# A nanobody interface on a bacterial DUF5659 domain-containing protein

A lysine in a loop of the target, a bacterial DUF5659 domain-containing protein, offers its backbone for hydrogen bonding to the backbone of a 122-residue nanobody. Helices and a second loop complete the site. All structures and binding effects here are model predictions, and experiments might show otherwise.

Target sequence: MGSSNAPPSCDGNYRTSDIYFAAFLKTAGVTFIGTEVDEEDQRRTVFLFENTETMRDLRNKYFNRTAKVAALSYADEVKALKSMTFGGGRRQGGG

Starting nanobody: QVQLVESGGGSAQPGGSLRLSCAVSGSGSIIQNVGWFRQAPGKQRELVARIFANVEFTNYADSVKGRFTISRDNGWNTVYLQSNSLKPEDSAVYYCNVRVRNIRTGESATYWGQGTQVTVSS

In silico complex, binder last:
């Protein structure tokens, strides 16, 4: 990955380290762009998504605690994102 | 693979109504969301409405709130856009858009219809 912490000027993208919110966005089908490693804490993964009005409306529902999701779909996305995090499972030195 | 067929476009008088339909077919994929977009000559394509399959949420452009309603049948075979109180500025080519997730690979993909013309006389 050629990216560091996003500079402020690359804000075509939404950035979050909240894996459970990121899983919610993936469950909804918000475009997932990829991951970056946090320069200040290299054990922390940053998830990147499209930054659209639709994504922001979903964010509001999520943090207002009014979002409802298909349970197994959400669980699958949480599992998938956890497999991408630094130190997740048996990923020490291996892909 | 996924196929989309739009229908229901045509001409209307100001204040009239049209119902657009998007028939969605394909196997091995789960619908995540379906949207209607529109594009008028010389303008960028814009979202009109979107309905989500795995999240209870519908999303509308400000310009159509209260006039347009997106809905679907129980099986997600057809998604509708009921377009009421039509205005000349609603004239555009309307496109159906579906985002799906492949069951086996987990990969998401977006498909577009070919578009249907809506013309509201001025």
């Amino acid at each position: 990955m050629g990216s560091s912490n996003a500079p402020p000027s690359c804000d075509g993208n939404y950035r979050t380290s909240d894996i459970y919110f990121a899983a919610f966005l993936k469950t909804a089908g918000v475009t997932f762009i990829g991951t970056e490693v946090d320069e200040e804490d290299q054990r922390r993964t940053v998830f990147l998504f499209e930054n659209t009005e639709t994504m922001r409306d979903l964010r509001n529902k999520y943090f207002n605690r009014t979002a409802k999701v298909a349970a197994l779909s959400y669980a699958d996305e949480v599992k998938a994102l956890k497999s991408m995090t630094f130190g997740g499972g048996r990923r020490q030195g291996g892909g | 693979q996924v196929q989309l067929v739009e229908s229901g476009g045509g001409s209307a008088q100001p204040g009239g109504s049209l119902r657009l339909s998007c028939a969605v077919s394909g196997s091995g994929s789960i619908i995540q969301n379906v949207g209607w977009f529109r594009q008028a000559p010389g303008k960028q394509r814009e979202l009109v409405a979107r309905i989500f399959a795995n999240v209870e949420f519908t999303n509308y452009a400000d310009s159509v709130k209260g006039r347009f309603t997106i809905s679907r049948d129980n099986g997600w075979n057809t998604v509708y856009l009921q377009s009421n109180s039509l205005k000349p500025e609603d004239s555009a080519v309307y496109y159906c858009n579906v985002r799906v997730r492949n069951i086996r690979t987990g990969e998401s993909a977006t498909y577009w219809g070919q578009g249907t013309q809506v013309t509201v006389s001025s």

Numbering is sequential along each chain, with no antibody scheme applied. Binder CDR2 makes most of the initial contacts, flanked by CDR1 and CDR3. Each round applies one or two swaps to the template, the best design up to that point.

## CDR2 against the helices and the lysine loop

Round 1 combines F57Y and N59Y. Binder F57 lies against target D57, L58 and K61, while N59 hydrogen-bonds to target T54 and D57. Should the binder carry both swaps, its affinity is predicted to rise, and this design becomes the template. Y57 keeps the ring's contacts, adds target T54 and hydrogen-bonds to D57, while Y59 rests on target E53. Tyrosine plausibly suits this partly polar surface by offering both a ring and a hydroxyl, though neither swap can be credited alone.

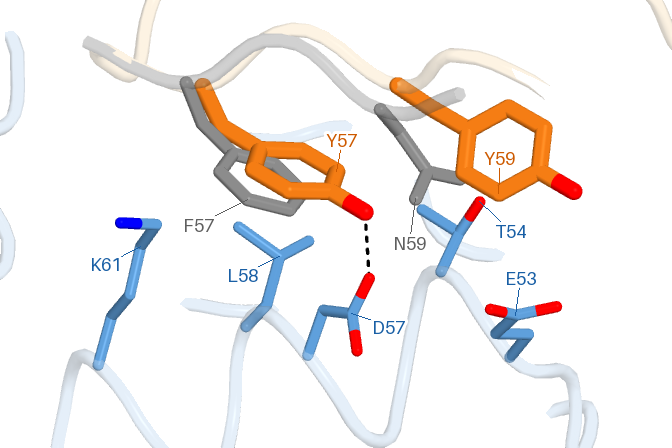
F57Y and N59Y beside target E53, T54, D57, L58 and K61, with old side chains gray, new ones orange and target residues blue. Throughout, dashed lines are the polar contacts of just the one model drawn; a bond that most other predictions lack is treated as absent in the text.

Round 2 examines V55M, at a valine that touches target F24, A28 and V69. Predicted binding is diminished. Methionine retains those partners and reaches T27, but binder F52 and Y57 both lose target T54. The longer chain may fit this hydrophobic patch only by displacing its neighbors.

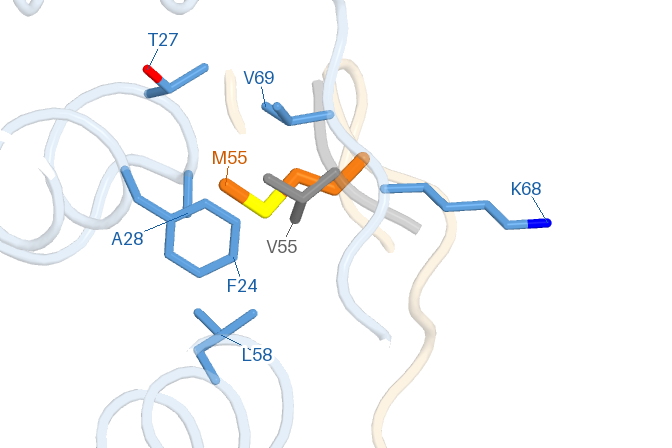
V55M among target F24, T27, A28 and V69.

Round 3 introduces Y59H where tyrosine leans on target E53. For this binder, the modelled association is on par with the template, which is kept. Histidine also rests on E53, suggesting that a smaller polar ring can do the same job.

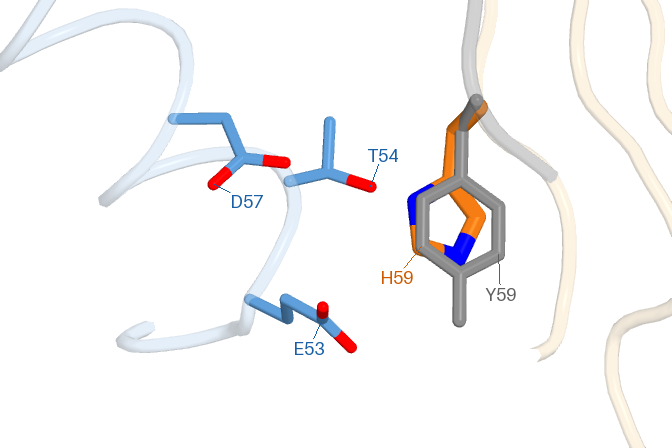
Y59H near target E53, T54 and D57.

Round 4 pairs R50K with E56D. Binder R50 has no stable target contact, while E56 lies against target K68, the loop lysine, and bonds to it backbone to backbone. With both swaps, affinity is expected to rise, and the pair is carried forward. K50 makes no stable contact either, and D56 keeps the backbone bond. Binder F52 trades target T54 for L58, and Y59 picks up T54. These small shifts do not clearly explain the gain.

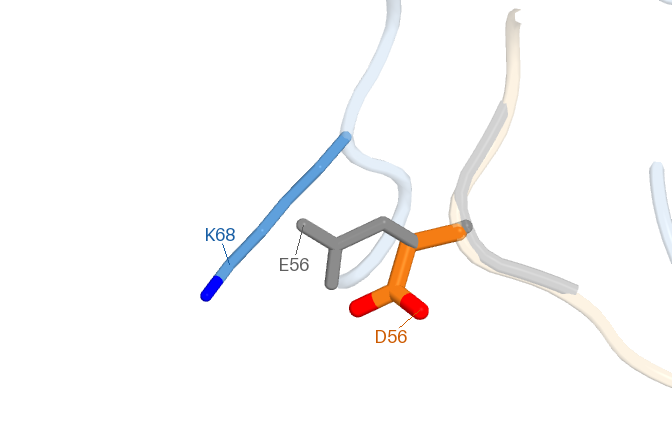
E56D beside target K68.

Round 5 tests V55I with Y59K. Binder V55 contacts target F24, A28 and V69, and Y59 now touches E53 and T54, hydrogen-bonding to E53. The pair diminishes computed binding. K59 forms salt bridges with target E53 and D57, but I55 loses V69. Charge pairing, often worth little at an exposed surface, may not repay the lost ring or the altered hydrophobic fit.

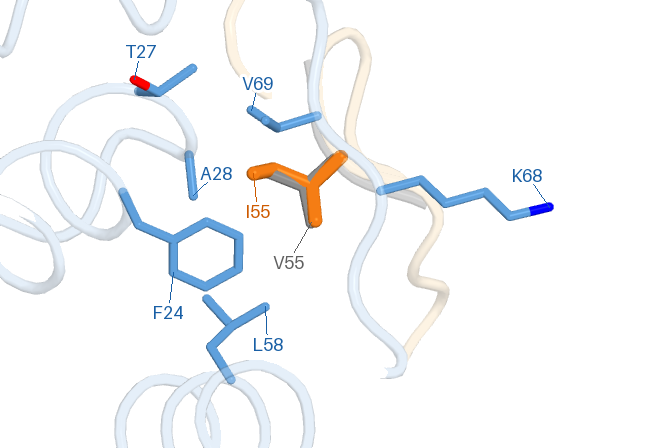
V55I among target F24, A28 and V69.

Round 6 makes N54L. The asparagine touches target T27 and A70 and shares a backbone hydrogen bond with A70. The leucine variant is favored over the template in the prediction and replaces it. L54 keeps the same contacts, and binder R101 settles against target E77. Leucine probably covers the methyl groups of T27 and A70 without the cost of shielding a polar amide from water.

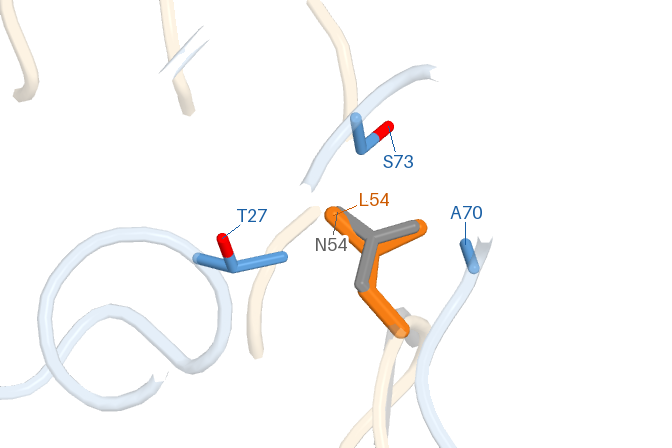
N54L beside target T27, A70 and S73.

Round 7 combines D56S and Y59R. In the current template, binder D56 has a salt bridge and a backbone-mediated hydrogen bond to target K61, touches A67 and K68, and hydrogen-bonds to the K68 backbone. Y59 still engages target E53 and T54. Should the binder carry both swaps, its predicted affinity falls. S56 keeps only the bond between backbones, while R59 forms salt bridges with target E53 and D57. Again, a positive charge at 59 fails to offset what the pair gives up.

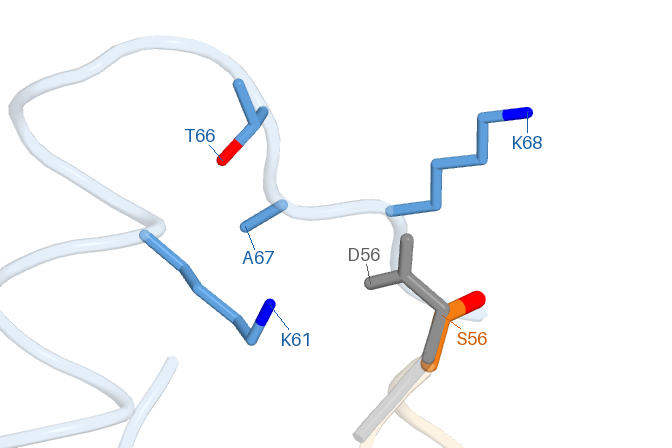
D56S near target K61, T66, A67 and K68.

## CDR1 and CDR2 around the target's A28

Round 8 examines N33Y with V55W. Binder N33 hydrogen-bonds to the backbone of target A28, and V55 sits against F24, A28 and V69. Predicted binding is greatly diminished. Y33 loses the hydrogen bond and touches target G29, W55 moves to A67 and K68, and binder L54 loses T27 and A70 altogether. Tryptophan may be too large for the valine's place, although N33Y could share the blame.

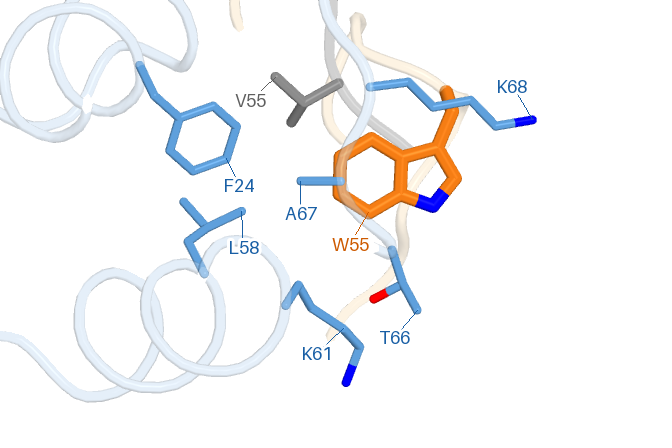
V55W near target F24, A67 and K68, with the old binder laid onto the new pose.

Round 9 makes F52L, at a ring that contacts target A28 and L58. The modelled association is strongly disfavored relative to the template. Leucine only grazes A28, T54 and L58, binder N33 loses its bond to A28, and D56 lets go of target K61. The broad phenyl ring appears to fill a space that leucine cannot, steadying contacts in both CDRs.

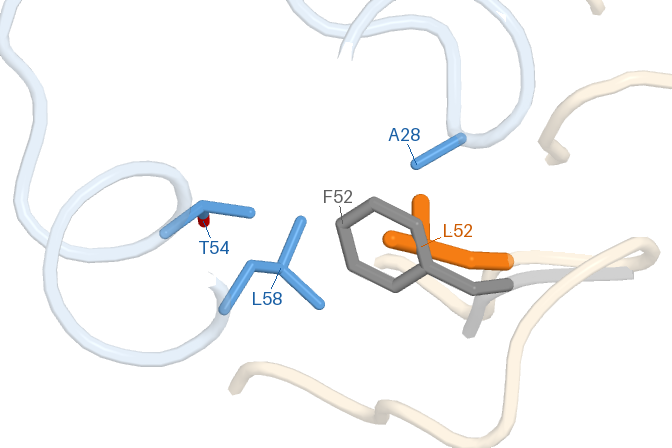
F52L near target A28, T54 and L58.

## The target's K61 and K68

Round 10 restores two starting residues through D56E and Y59N. Binder D56 links target K61 with A67 and K68, and Y59 covers E53 and T54. With both reversions, affinity is expected to fall. E56 retains K68 but not K61 or A67, and N59 offers only a hydrogen bond to target T54. Reduced coverage at either position could be responsible.

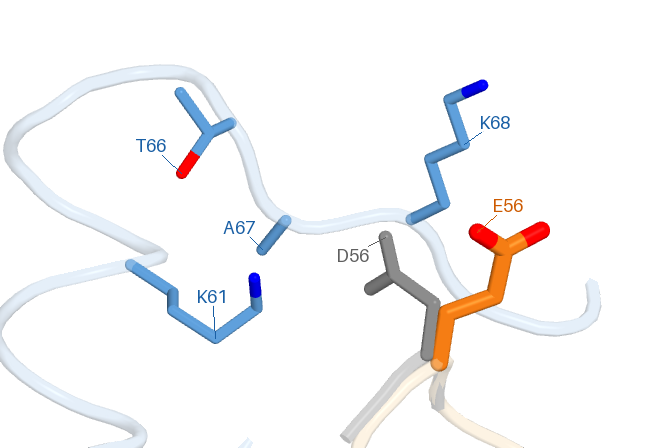
D56E near target K61, T66, A67 and K68.

Round 11 examines D56I alone, at the aspartate that engages target K61, A67 and K68. Computed binding is essentially unaffected, and the template stays. Isoleucine gives up K61 and A67 but lies against K68 and keeps the bond between backbones. The salt bridge thus seems dispensable, which hints that position 59 contributed to the losses in rounds 7 and 10.

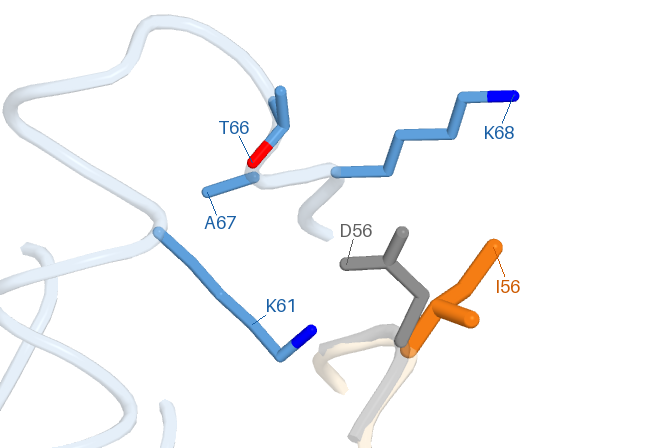
D56I near target K61, T66, A67 and K68.

Round 12 pairs D56F with Y59S, replacing the same aspartate and the tyrosine on target E53 and T54. The predicted association is disfavored relative to the template. F56 touches target K68 and V69 but lacks the backbone bond, and S59 scarcely reaches T54. Losing either that bond or the ring at 59 could account for the decline.

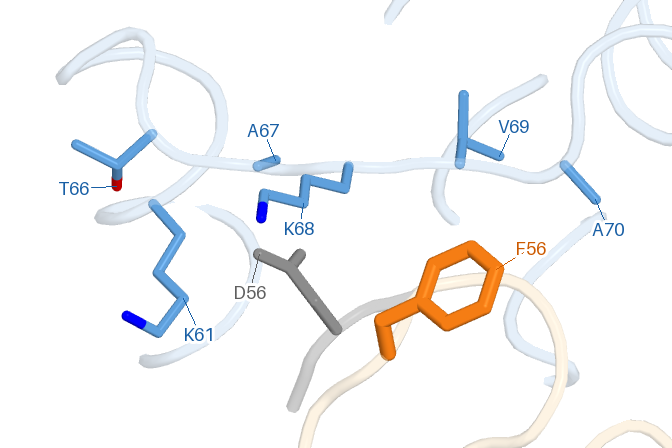
D56F near target K61, A67, K68 and V69.

## The CDR2 flanks and CDR3

Round 13 combines L54D and R101Y. Binder L54 contacts target T27 and A70, and R101 forms a salt bridge with target E77. Should the binder carry both, its modelled affinity falls sharply. D54 keeps A70 and hydrogen-bonds to target S73 but leaves T27, while Y101 finds no stable partner. A charge beside methyl groups and the loss of the E77 pairing are both plausible costs.

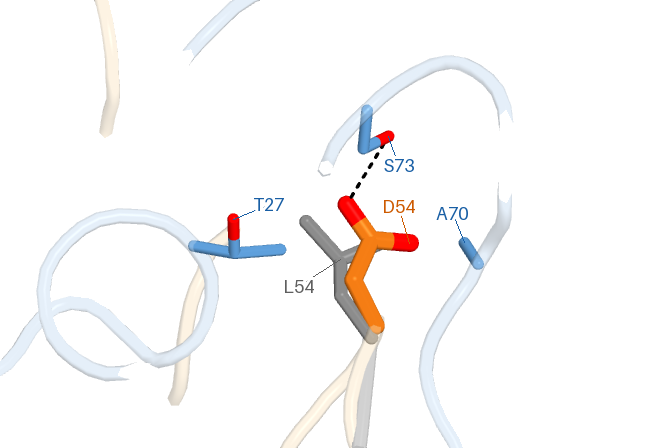
L54D beside target T27, A70 and S73.

Round 14 examines F52S with Y57I. Binder F52 rests on target A28 and L58, and Y57 spans T54, D57, L58 and K61. Predicted binding is severely diminished. The variant cannot be placed reliably on the target, so no new contacts can be assigned. Removing both rings from around target L58 probably strips away the core of the interface.

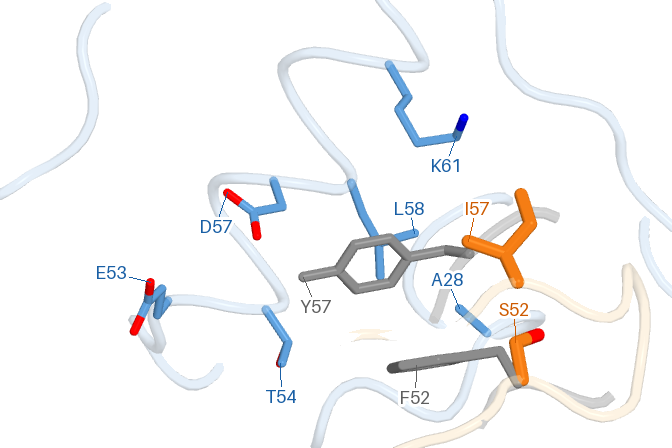
F52S and Y57I near target A28, T54, D57, L58 and K61, with the variant laid onto the earlier design's pose.

Round 15 makes G106Q in CDR3, where glycine has no lasting target contact. The computed association is on par with the template, which is retained. Glutamine just brushes target A80, apparently too peripheral a contact to matter.

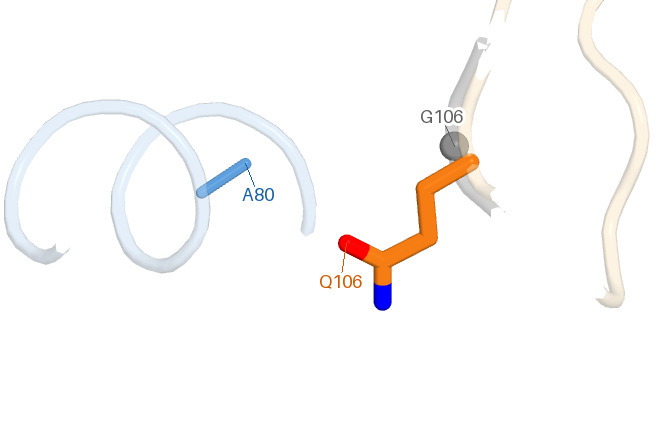
G106Q near target A80.

Round 16 pairs L54Y with Y59A. Binder L54 lies on target T27 and A70, and Y59 on E53 and T54. With both swaps, affinity is expected to fall steeply. Y54 keeps A70 but exchanges T27 for S73, A59 hardly meets T54, and binder V55 and D56 lose target V69 and K61, respectively. Added bulk on one flank and lost coverage on the other may together unseat CDR2.

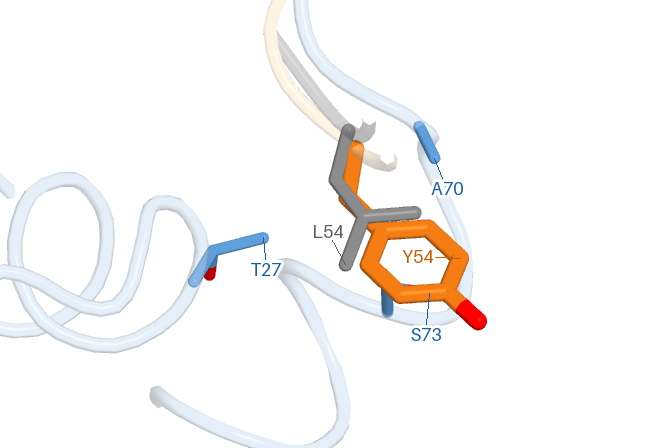
L54Y beside target T27, A70 and S73.

Round 17 examines D56N with G106W. Binder D56 engages target K61, A67 and K68, while G106 has no stable partner. Predicted binding is about unchanged, and the template stands. N56 loses the salt bridge but keeps the hydrogen bonds and adds one to the target T66 backbone. W106 lies on target D76, E77 and A80, while binder R101 stops packing against E77 and nears the like-charged K26. Gains and losses may cancel.

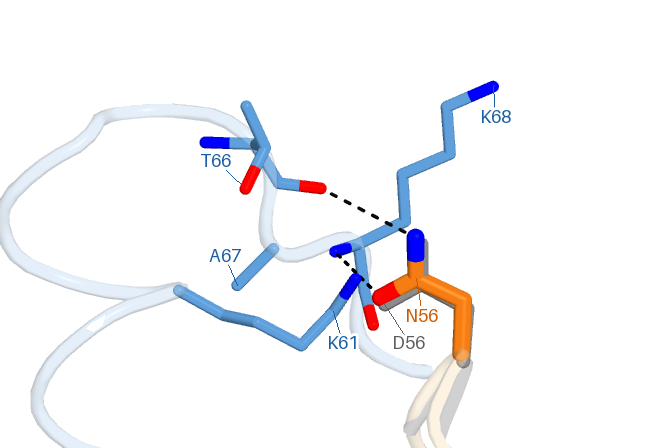
D56N near target K61, T66, A67 and K68.

## The interface as a whole

The best design is that of round 6, carrying R50K, N54L, E56D, F57Y and N59Y. It is predicted to bind far better than the starting nanobody, with a confidently modelled interface.

Final nanobody: QVQLVESGGGSAQPGGSLRLSCAVSGSGSIIQNVGWFRQAPGKQRELVAKIFALVDYTYYADSVKGRFTISRDNGWNTVYLQSNSLKPEDSAVYYCNVRVRNIRTGESATYWGQGTQVTVSS

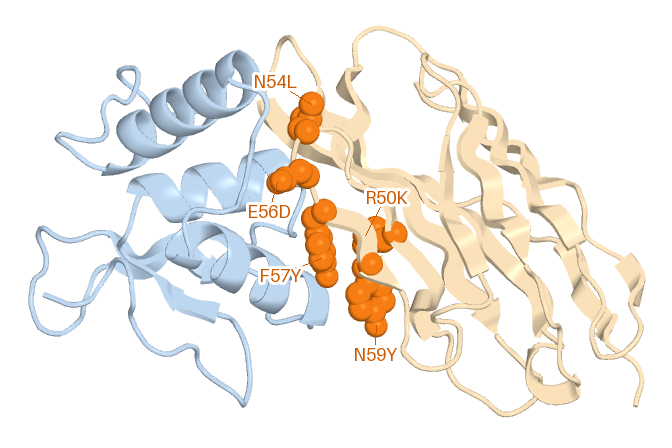
The final complex, with the target pale blue, the binder pale orange and side chains that differ from the start as orange spheres.

The predictions favor an aromatic core in binder CDR2: phenylalanine at 52 against target A28 and L58, and tyrosine at 57 along T54, D57, L58 and K61. They also favor leucine at 54 over target T27 and A70, a compact valine at 55 against F24, A28 and V69, and a polar ring, tyrosine or histidine, at 59 beside E53. Binder position 56 accepts aspartate, isoleucine and apparently asparagine, all of which preserve the backbone bond to target K68. Position 106 offers no evident gain. Binder N33 and R101, paired with target A28 and E77, are reasonable to keep, though neither was changed alone.

The clearest things to avoid are shrinking binder 52 to leucine and lengthening 55 to methionine. On the weaker evidence of paired swaps, the predictions also disfavor isoleucine or tryptophan at 55, aspartate or tyrosine at 54, and small or positively charged residues at 59, even when the latter add salt bridges.